# Editing a minibinder against a bulb-type lectin domain-containing protein

The target was a bulb-type lectin domain-containing protein from Actinomycetes.

Target sequence: MKLRTFPFLAVATAVLAVGGTSAGAAQASVSAPDAARSSRAAEARPASDTLIHPRATLRKNQAWTSGNGRAILRLQQDGNLVLYKDNRPAWQAPGAYPNGDHAVMQEDGNFVLYDRGGRPLWASDTWRKGAYLAVQDDGNVVVYNKDRRPVWATNTGD

Starting binder sequence: MKEEFKKLEAMLENMSKEERKEVLKEIIKVSGLSVDEFMREAIMNMMDEKNLEILQEVYDELKKQ

Co-folded model of the target and the binder:
Amino acid sequence: MKLRTFPFLAVATAVLAVGGTSAGAAQASVSAPDAARSSRAAEARPASDTLIHPRATLRKNQAWTSGNGRAILRLQQDGNLVLYKDNRPAWQAPGAYPNGDHAVMQEDGNFVLYDRGGRPLWASDTWRKGAYLAVQDDGNVVVYNKDRRPVWATNTGD
Amino acid sequence: MKEEFKKLEAMLENMSKEERKEVLKEIIKVSGLSVDEFMREAIMNMMDEKNLEILQEVYDELKKQ
């Protein structure tokens, strides 16, 4: 189920309705406050690292996000691969901008950013070592081996 | 959610920096989100980097109180 239900639908509606006139008409603030309450009733708090297993591909306009939202690794429309920690840029893949097209957690253990033609632009250099990538609640992004030991990291953790 | 941020960015496209800041402040106010929550949603939903920089300035201004 999509979280954060209503804020953006209400925001878009309020902006259109507010269009310079309806600061008071935002009484529609009651329009659908219940979504937040509904999700609380059935919620499991997603407060865990997000694990990315081999063959997973991050493409332009996509992000991998830690369970608590503190780490957001996004591949941007401008081709850059950027990690945001606590809403601020904390790391970027060298050589990604402006040509990054997709990043792959590979079966061979490497995490590689490619351009549109399939040429590697950047890699974690974890070939034969890596087993999965973690986007972590502490703000770090880490390639772990199969023994759960880090073999590469952005080093942006707490 | 991406669609709503695309509509917002389309609206902002013809505005000056100061106009964008004022619109963003108002949208945050009516969204019911904290500034931190709004920033996170903007990042996750691919708000353009130049508008994120403006939003970061709004965040810094509101935080400075």

All structures here were predicted, and every outcome was computed from those predictions rather than measured.

## The binder's outer helices and target Phe8

The first candidate, with binder edits Met1→Ile/Asp60→Tyr, ranked far lower than the template, meaning the best design so far. Met1 had rested against target Phe8, and Asp60 in helix 4 had formed a salt bridge with target Arg88. Neutral tyrosine cannot replace that charge pairing, a plausible cost, although the candidate had no reliable pose to inspect.

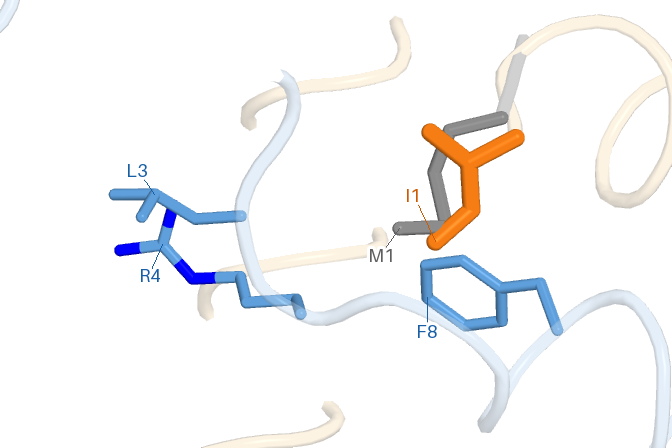
Met1→Ile overlaid on the template's pose near target Leu3, Arg4 and Phe8, with the old side chain gray, the new one orange and target residues blue. Only one of the repeated predictions is pictured each time, with dashes for its possible hydrogen bonds; some don't hold up in repeat predictions, and the text doesn't count them.

Glu26→Met/Glu41→Trp ranked lower. These glutamates, in helices 2 and 3, had made no steady contact with the target, and the edited binder's placement was uncertain. Two charges gave way to hydrophobic groups, but the contacts did not explain the drop.

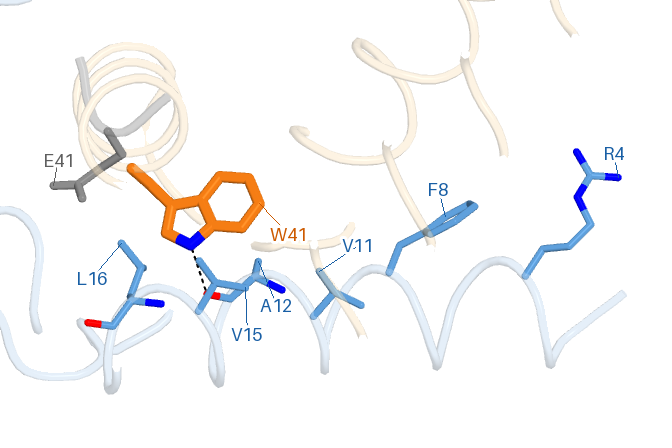
Glu41→Trp with target Arg4, Phe8, Val11, Ala12, Val15 and Leu16.

With Glu4→Trp/Ser31→Met/Arg40→Asn/Glu41→Asp, the binder ranked much lower. Arg40 in helix 3 had packed against target Gly69, Glu4 in helix 1 had grazed target Pro7 and Phe8, and the other two had lacked stable partners. Losing arginine's reach may have mattered, but no dependable pose emerged to show it.

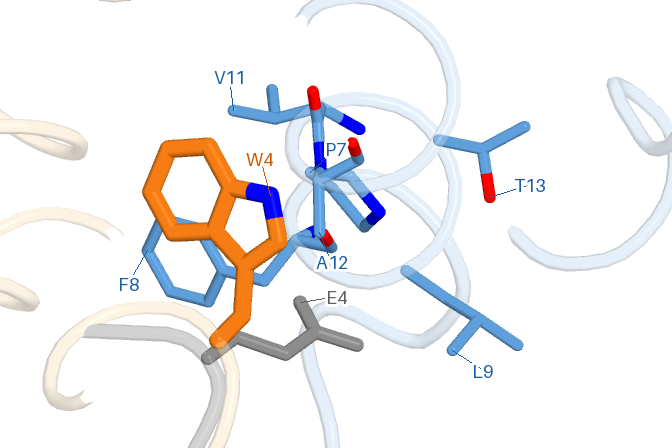
Glu4→Trp overlaid on the template's pose, with target residues including Pro7, Phe8 and Leu9.

## Helix 3, its neighbors and target Ile72 and Asn87

Asp36→Leu/Asn45→Val, both in helix 3, ranked far below the template. Asp36 had made a backbone hydrogen bond to target Asn87, while Asn45 had no regular partner. The new complex could not be modelled with confidence. Leucine retains the same backbone groups, so any harm to that bond was probably indirect.

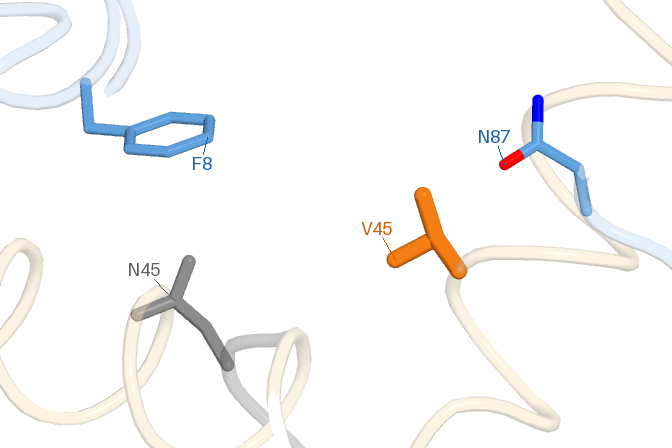
Asn45→Val laid onto the template's pose, with target Phe8 and Asn87.

Lys2→Arg/Met44→Ile ranked higher and became the template. In helix 1, Arg2 kept lysine's hydrogen bond to the backbone of target Asn61. In helix 3, Met44 had touched target Thr65 and Ile72, whereas Ile44 met only Ile72 in a shifted pose. A stiffer, branched side chain may have suited that hydrophobic spot, though neither edit was tested alone.

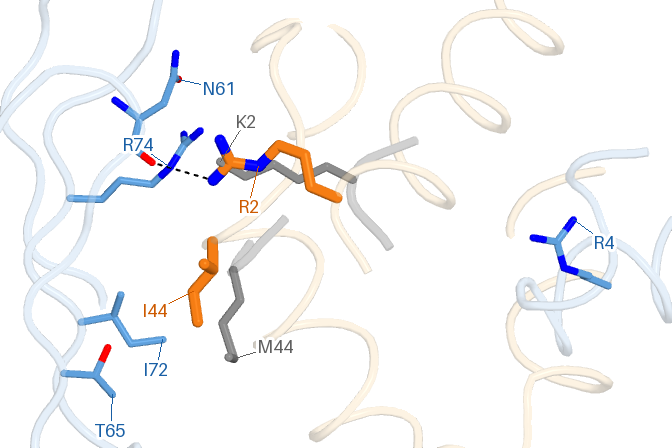
Met44→Ile and Lys2→Arg with target Arg4, Asn61, Thr65, Ile72 and Arg74.

The next candidate, Lys7→Glu/Met11→Leu/Val30→Glu/Met47→Gln, ranked higher, and all four edits were carried forward. In helix 1, position 7 exchanged a faint touch on target Leu9 for packing against Phe8, while position 11 lost its brush with target Thr13. In helix 2, Val30 had packed against target Ala12, but Glu30 only skimmed target Thr5.

In the loop after helix 3, Gln47 reached target Asn61, whereas the template's Met47 had no steady partner. The pose moved too, bringing binder Glu49 against target Gln77 and letting binder Gln56 hydrogen-bond to the backbone of target Asn87. The benefit may have come from this broader fit among polar residues.

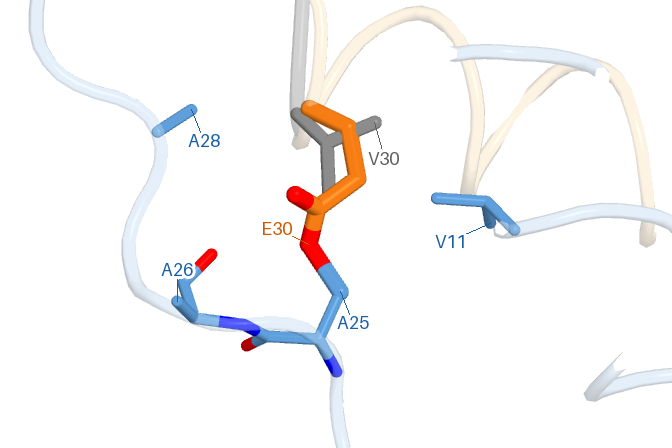
Val30→Glu, with the old binder laid onto the new pose, and target Val11, Ala25, Ala26 and Ala28.

## The binder around target Tyr84, Asn87 and Arg88

Leu33→Tyr/Tyr59→Glu ranked far lower than the new template. Loop residue Leu33 had no lasting target contact, but Tyr59 in helix 4 had lain against target Asn87 and Arg88. Glutamate might seem a natural partner for arginine, yet it lacks the ring's broad packing surface. That explanation remained tentative because the pose was unresolved.

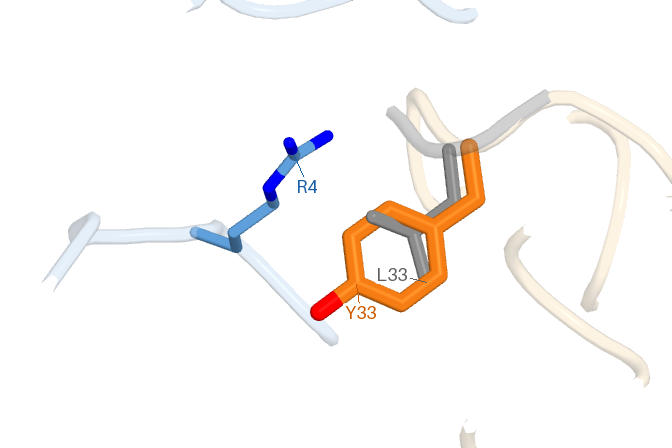
Leu33→Tyr overlaid on the template's pose, with target Arg4.

Pairing Leu33→Glu/Leu52→Lys also gave a much lower rank. Only Leu52, in helix 4, had touched the target, lightly, at Tyr84, and the candidate had no trustworthy placement. Putting charges in place of two leucines may have disturbed the binder's own hydrophobic packing.

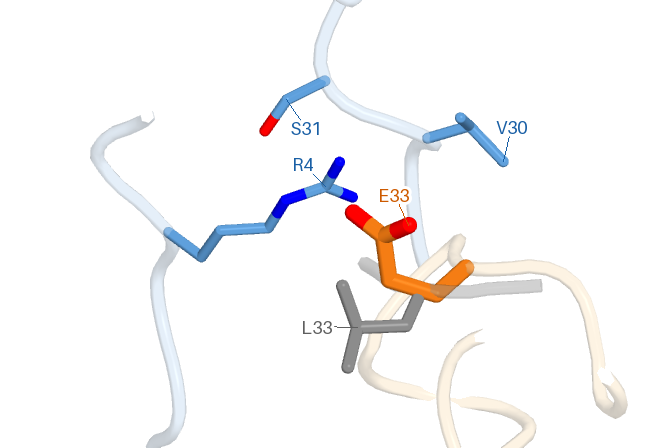
Leu33→Glu laid onto the template's pose, with target Arg4, Val30 and Ser31.

Glu4→Phe/Gly32→Ile/Asp36→His/Arg40→Leu ranked far lower. In the template, Glu4 had brushed target Phe8, Asp36 had bonded through its backbone to target Asn87, and Arg40 had packed against target Gly69 and Ile72. Gly32 had sat in a loop without a steady partner. Lost loop flexibility or altered helix 3 packing could have contributed, but the pose was too uncertain to tell.

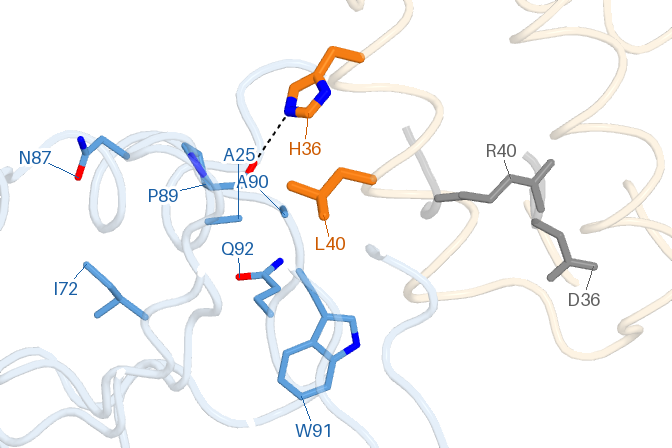
Arg40→Leu and Asp36→His with target residues including Ile72, Asn87, Pro89 and Trp91.

The candidate carrying Glu26→Val/Leu52→Phe ranked much lower. Val26 gained a glancing contact with target Ala14, and Phe52 packed against target Tyr84, which leucine had only grazed. However, the pose shifted: binder Glu49 lost its packing and hydrogen bond with target Gln77, and binder Gln56 lost its bond to target Asn87. The larger ring may have gained local contact by displacing helix 4.

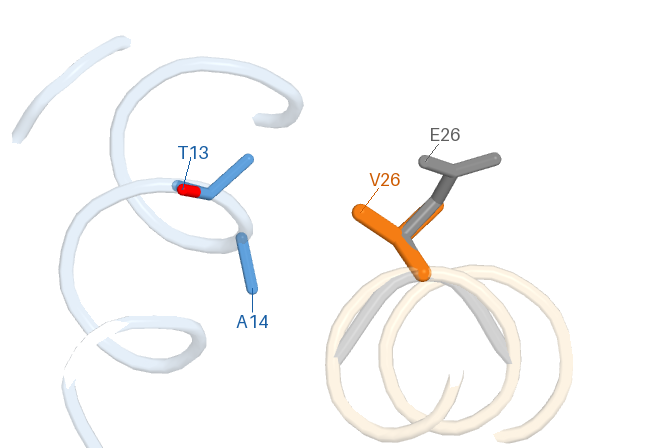
Glu26→Val, with the old binder laid onto the new pose, and target Thr13 and Ala14.

Glu4→Leu/Ile43→Val ranked far below the template. Leu4 packed against target Phe8 and Val11, and binder Phe5 and Leu11 gained contacts as the pose moved. In helix 3, Val43 kept isoleucine's packing with target Ile72 and Tyr84 and its backbone bond to target Arg74, but no longer reached Asn87. Binder Arg40 left target Gly69 and Ile72, and binder Glu49 lost its bond to target Gln77. The gains along helix 1 apparently could not offset these losses.

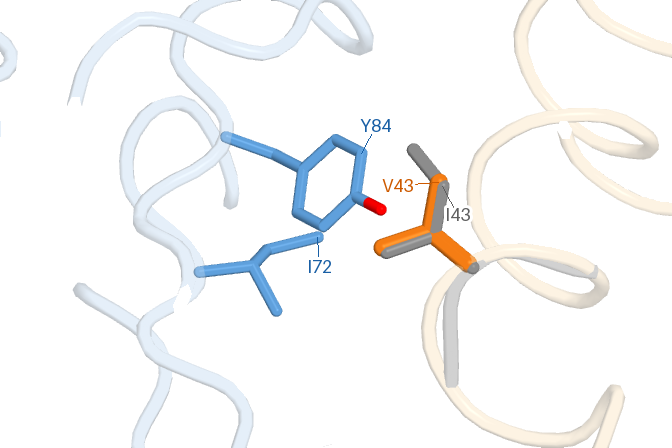
Ile43→Val, with the old binder laid onto the new pose, and target Ile72 and Tyr84.

For Glu7→Tyr/Glu22→Leu/Gln47→Asn/Tyr59→Leu, the rank was far lower. Position 7 lost its packing with target Phe8, as did binder Ile27, while position 22 in helix 2 still had no steady partner. Leu59 only grazed target Arg88, giving up tyrosine's packing, and the shifted pose put binder Lys63 near that like charge. New hydrogen bonds, from Asn47 to target Asn61 and binder Gln56 to target Arg88, seemingly did not compensate.

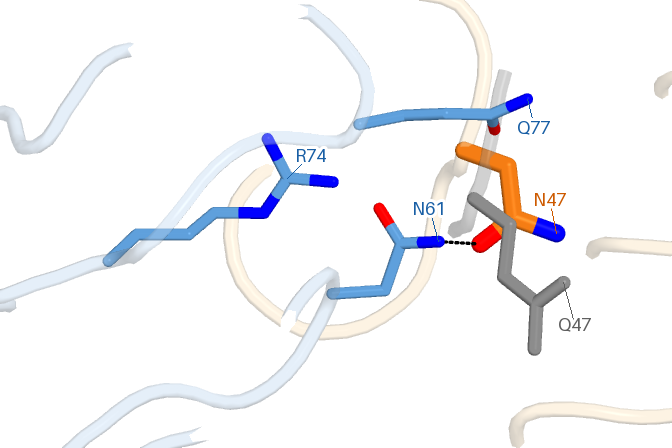
Gln47→Asn with target Asn61, Arg74 and Gln77.

Lys29→Gln/Asp36→His ranked much lower. Position 29 in helix 2 had no stable contact before or after, and His36 preserved the backbone bond to target Asn87. The edited sites' contacts therefore explained little. The pose did move, separating binder Glu49 from its packing with target Gln77 and binder Tyr59 from target Arg88, which suggested an indirect cost.

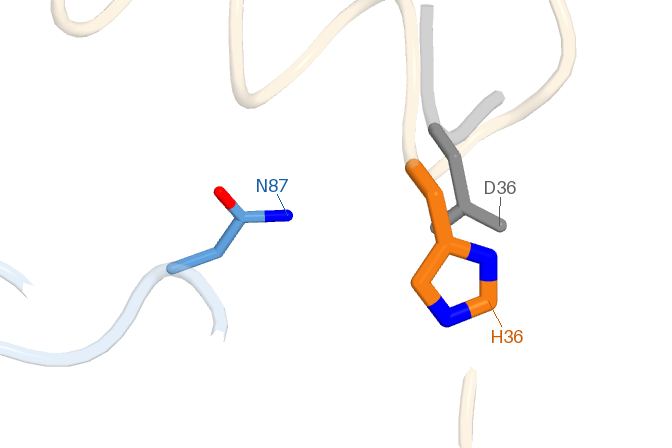
Asp36→His with target Asn87.

## Helix 4 and target Gln76 to Asp78

Glu49→Ile/Gln56→Leu ranked far higher and became the template. Glu49 had packed against target Gln76, Gln77 and Asp78 and bonded to the Gln77 backbone, but its negative charge had sat close to that of Asp78. Ile49 kept the packing with target Gln76 and Asp78 without that charge. Further along helix 4, Leu56 traded glutamine's bond to the target Asn87 backbone for packing against target Pro89, and the pose shifted.

Relief of repulsion and a nonpolar match to the proline ring probably outweighed the lost hydrogen bonds, although the two edits' contributions could not be separated.

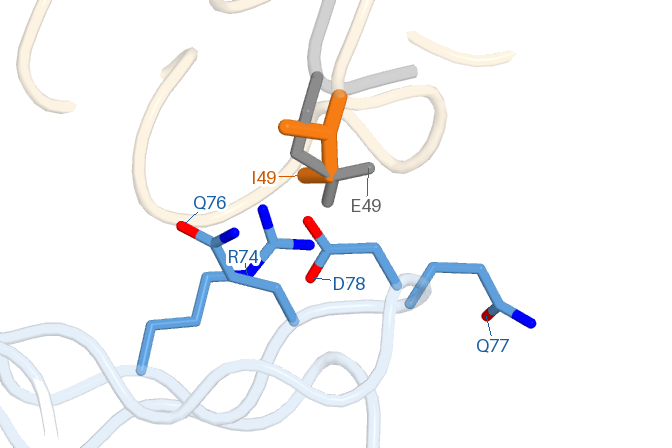
Glu49→Ile with target Arg74, Gln76, Gln77 and Asp78.

## The binder beside target Arg74 and Phe6

Gly32→Tyr/Met39→Lys/Asn45→Glu/Met46→Tyr ranked far lower. In helix 3, Met39 had leaned on target Asn87 and Asn45 had skimmed target Arg74. In the loops, Met46 had made a backbone bond to that arginine, while Gly32 had no steady partner. No reliable pose was found, so disruption by bulkier loops or new charges remained a guess.

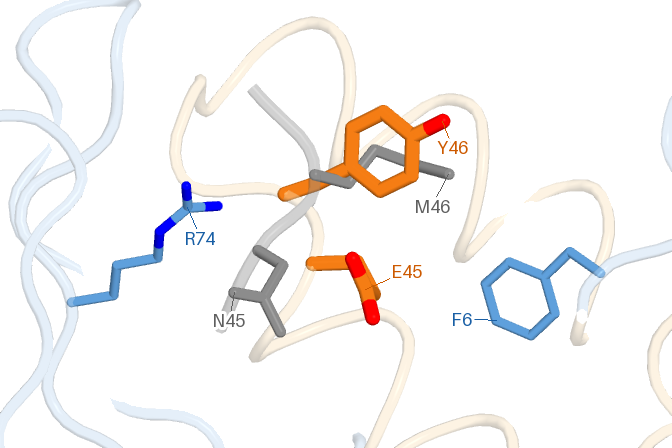
Asn45→Glu and Met46→Tyr overlaid on the template's pose, with target Phe6 and Arg74.

Leu8→Ile/Phe38→Met ranked about level with the template, which was retained. In a shifted pose, binder Ile8 and Glu4 in helix 1 gained packing against target Phe8, while Met38 in helix 3 lost phenylalanine's light touch on target Phe6. The added contact brought no clear advantage.

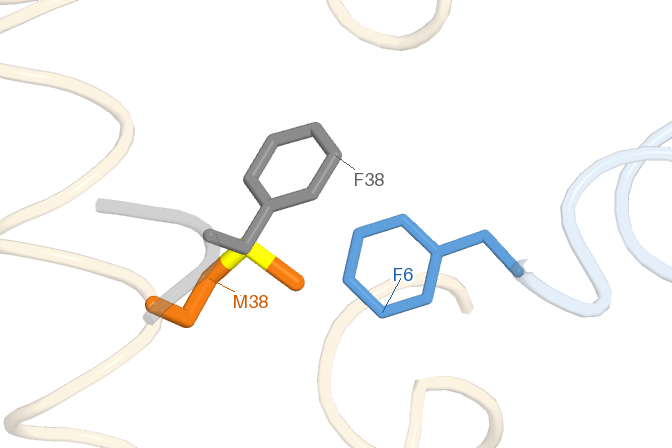
Phe38→Met with target Phe6.

## The whole interface

The best design carried Lys2→Arg/Lys7→Glu/Met11→Leu/Val30→Glu/Met44→Ile/Met47→Gln/Glu49→Ile/Gln56→Leu. It ranked far higher than the start, and its interface was predicted with confidence.

Final binder sequence: MREEFKELEALLENMSKEERKEVLKEIIKESGLSVDEFMREAIINMQDIKNLEILLEVYDELKKQ

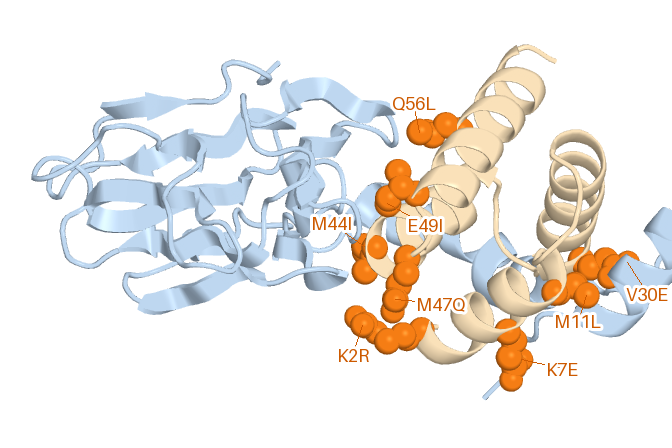
The final complex, with the target pale blue, the binder pale orange and side chains that differ from the start as orange spheres.

The predictions favored a hydrophobic center, with binder Ile43 and Ile44 against target Ile72, and Ile43 also reaching target Tyr84 and Asn87. The backbones of binder residues 43, 44 and 46 hydrogen-bonded to target Arg74. Around this center, binder Asp36 and Met39 met target Asn87, the long Arg40 reached target Gly69 and Ile72, and polar Gln47 met target Asn61. Binder Met1, Glu4 and Phe5 covered target Phe6, while Ile27 packed against target Phe8.

Along helix 4, the predictions favored an uncharged side chain at 49 beside target Asp78, an aliphatic one at 56 against target Pro89, tyrosine at 59 across target Asn87 and Arg88, and an acid at 60 paired with that arginine.

They argued against placing like charges near target Asp78 or Arg88, shortening binder Arg40, Ile43 or Tyr59, replacing binder Asp36 or Leu52, and making binder position 4 hydrophobic. Because edits always came in groups, each preference was an inference. Overall, the predictions favored removing charge conflicts while preserving the packing of helix 3, over adding contacts that came with losses elsewhere.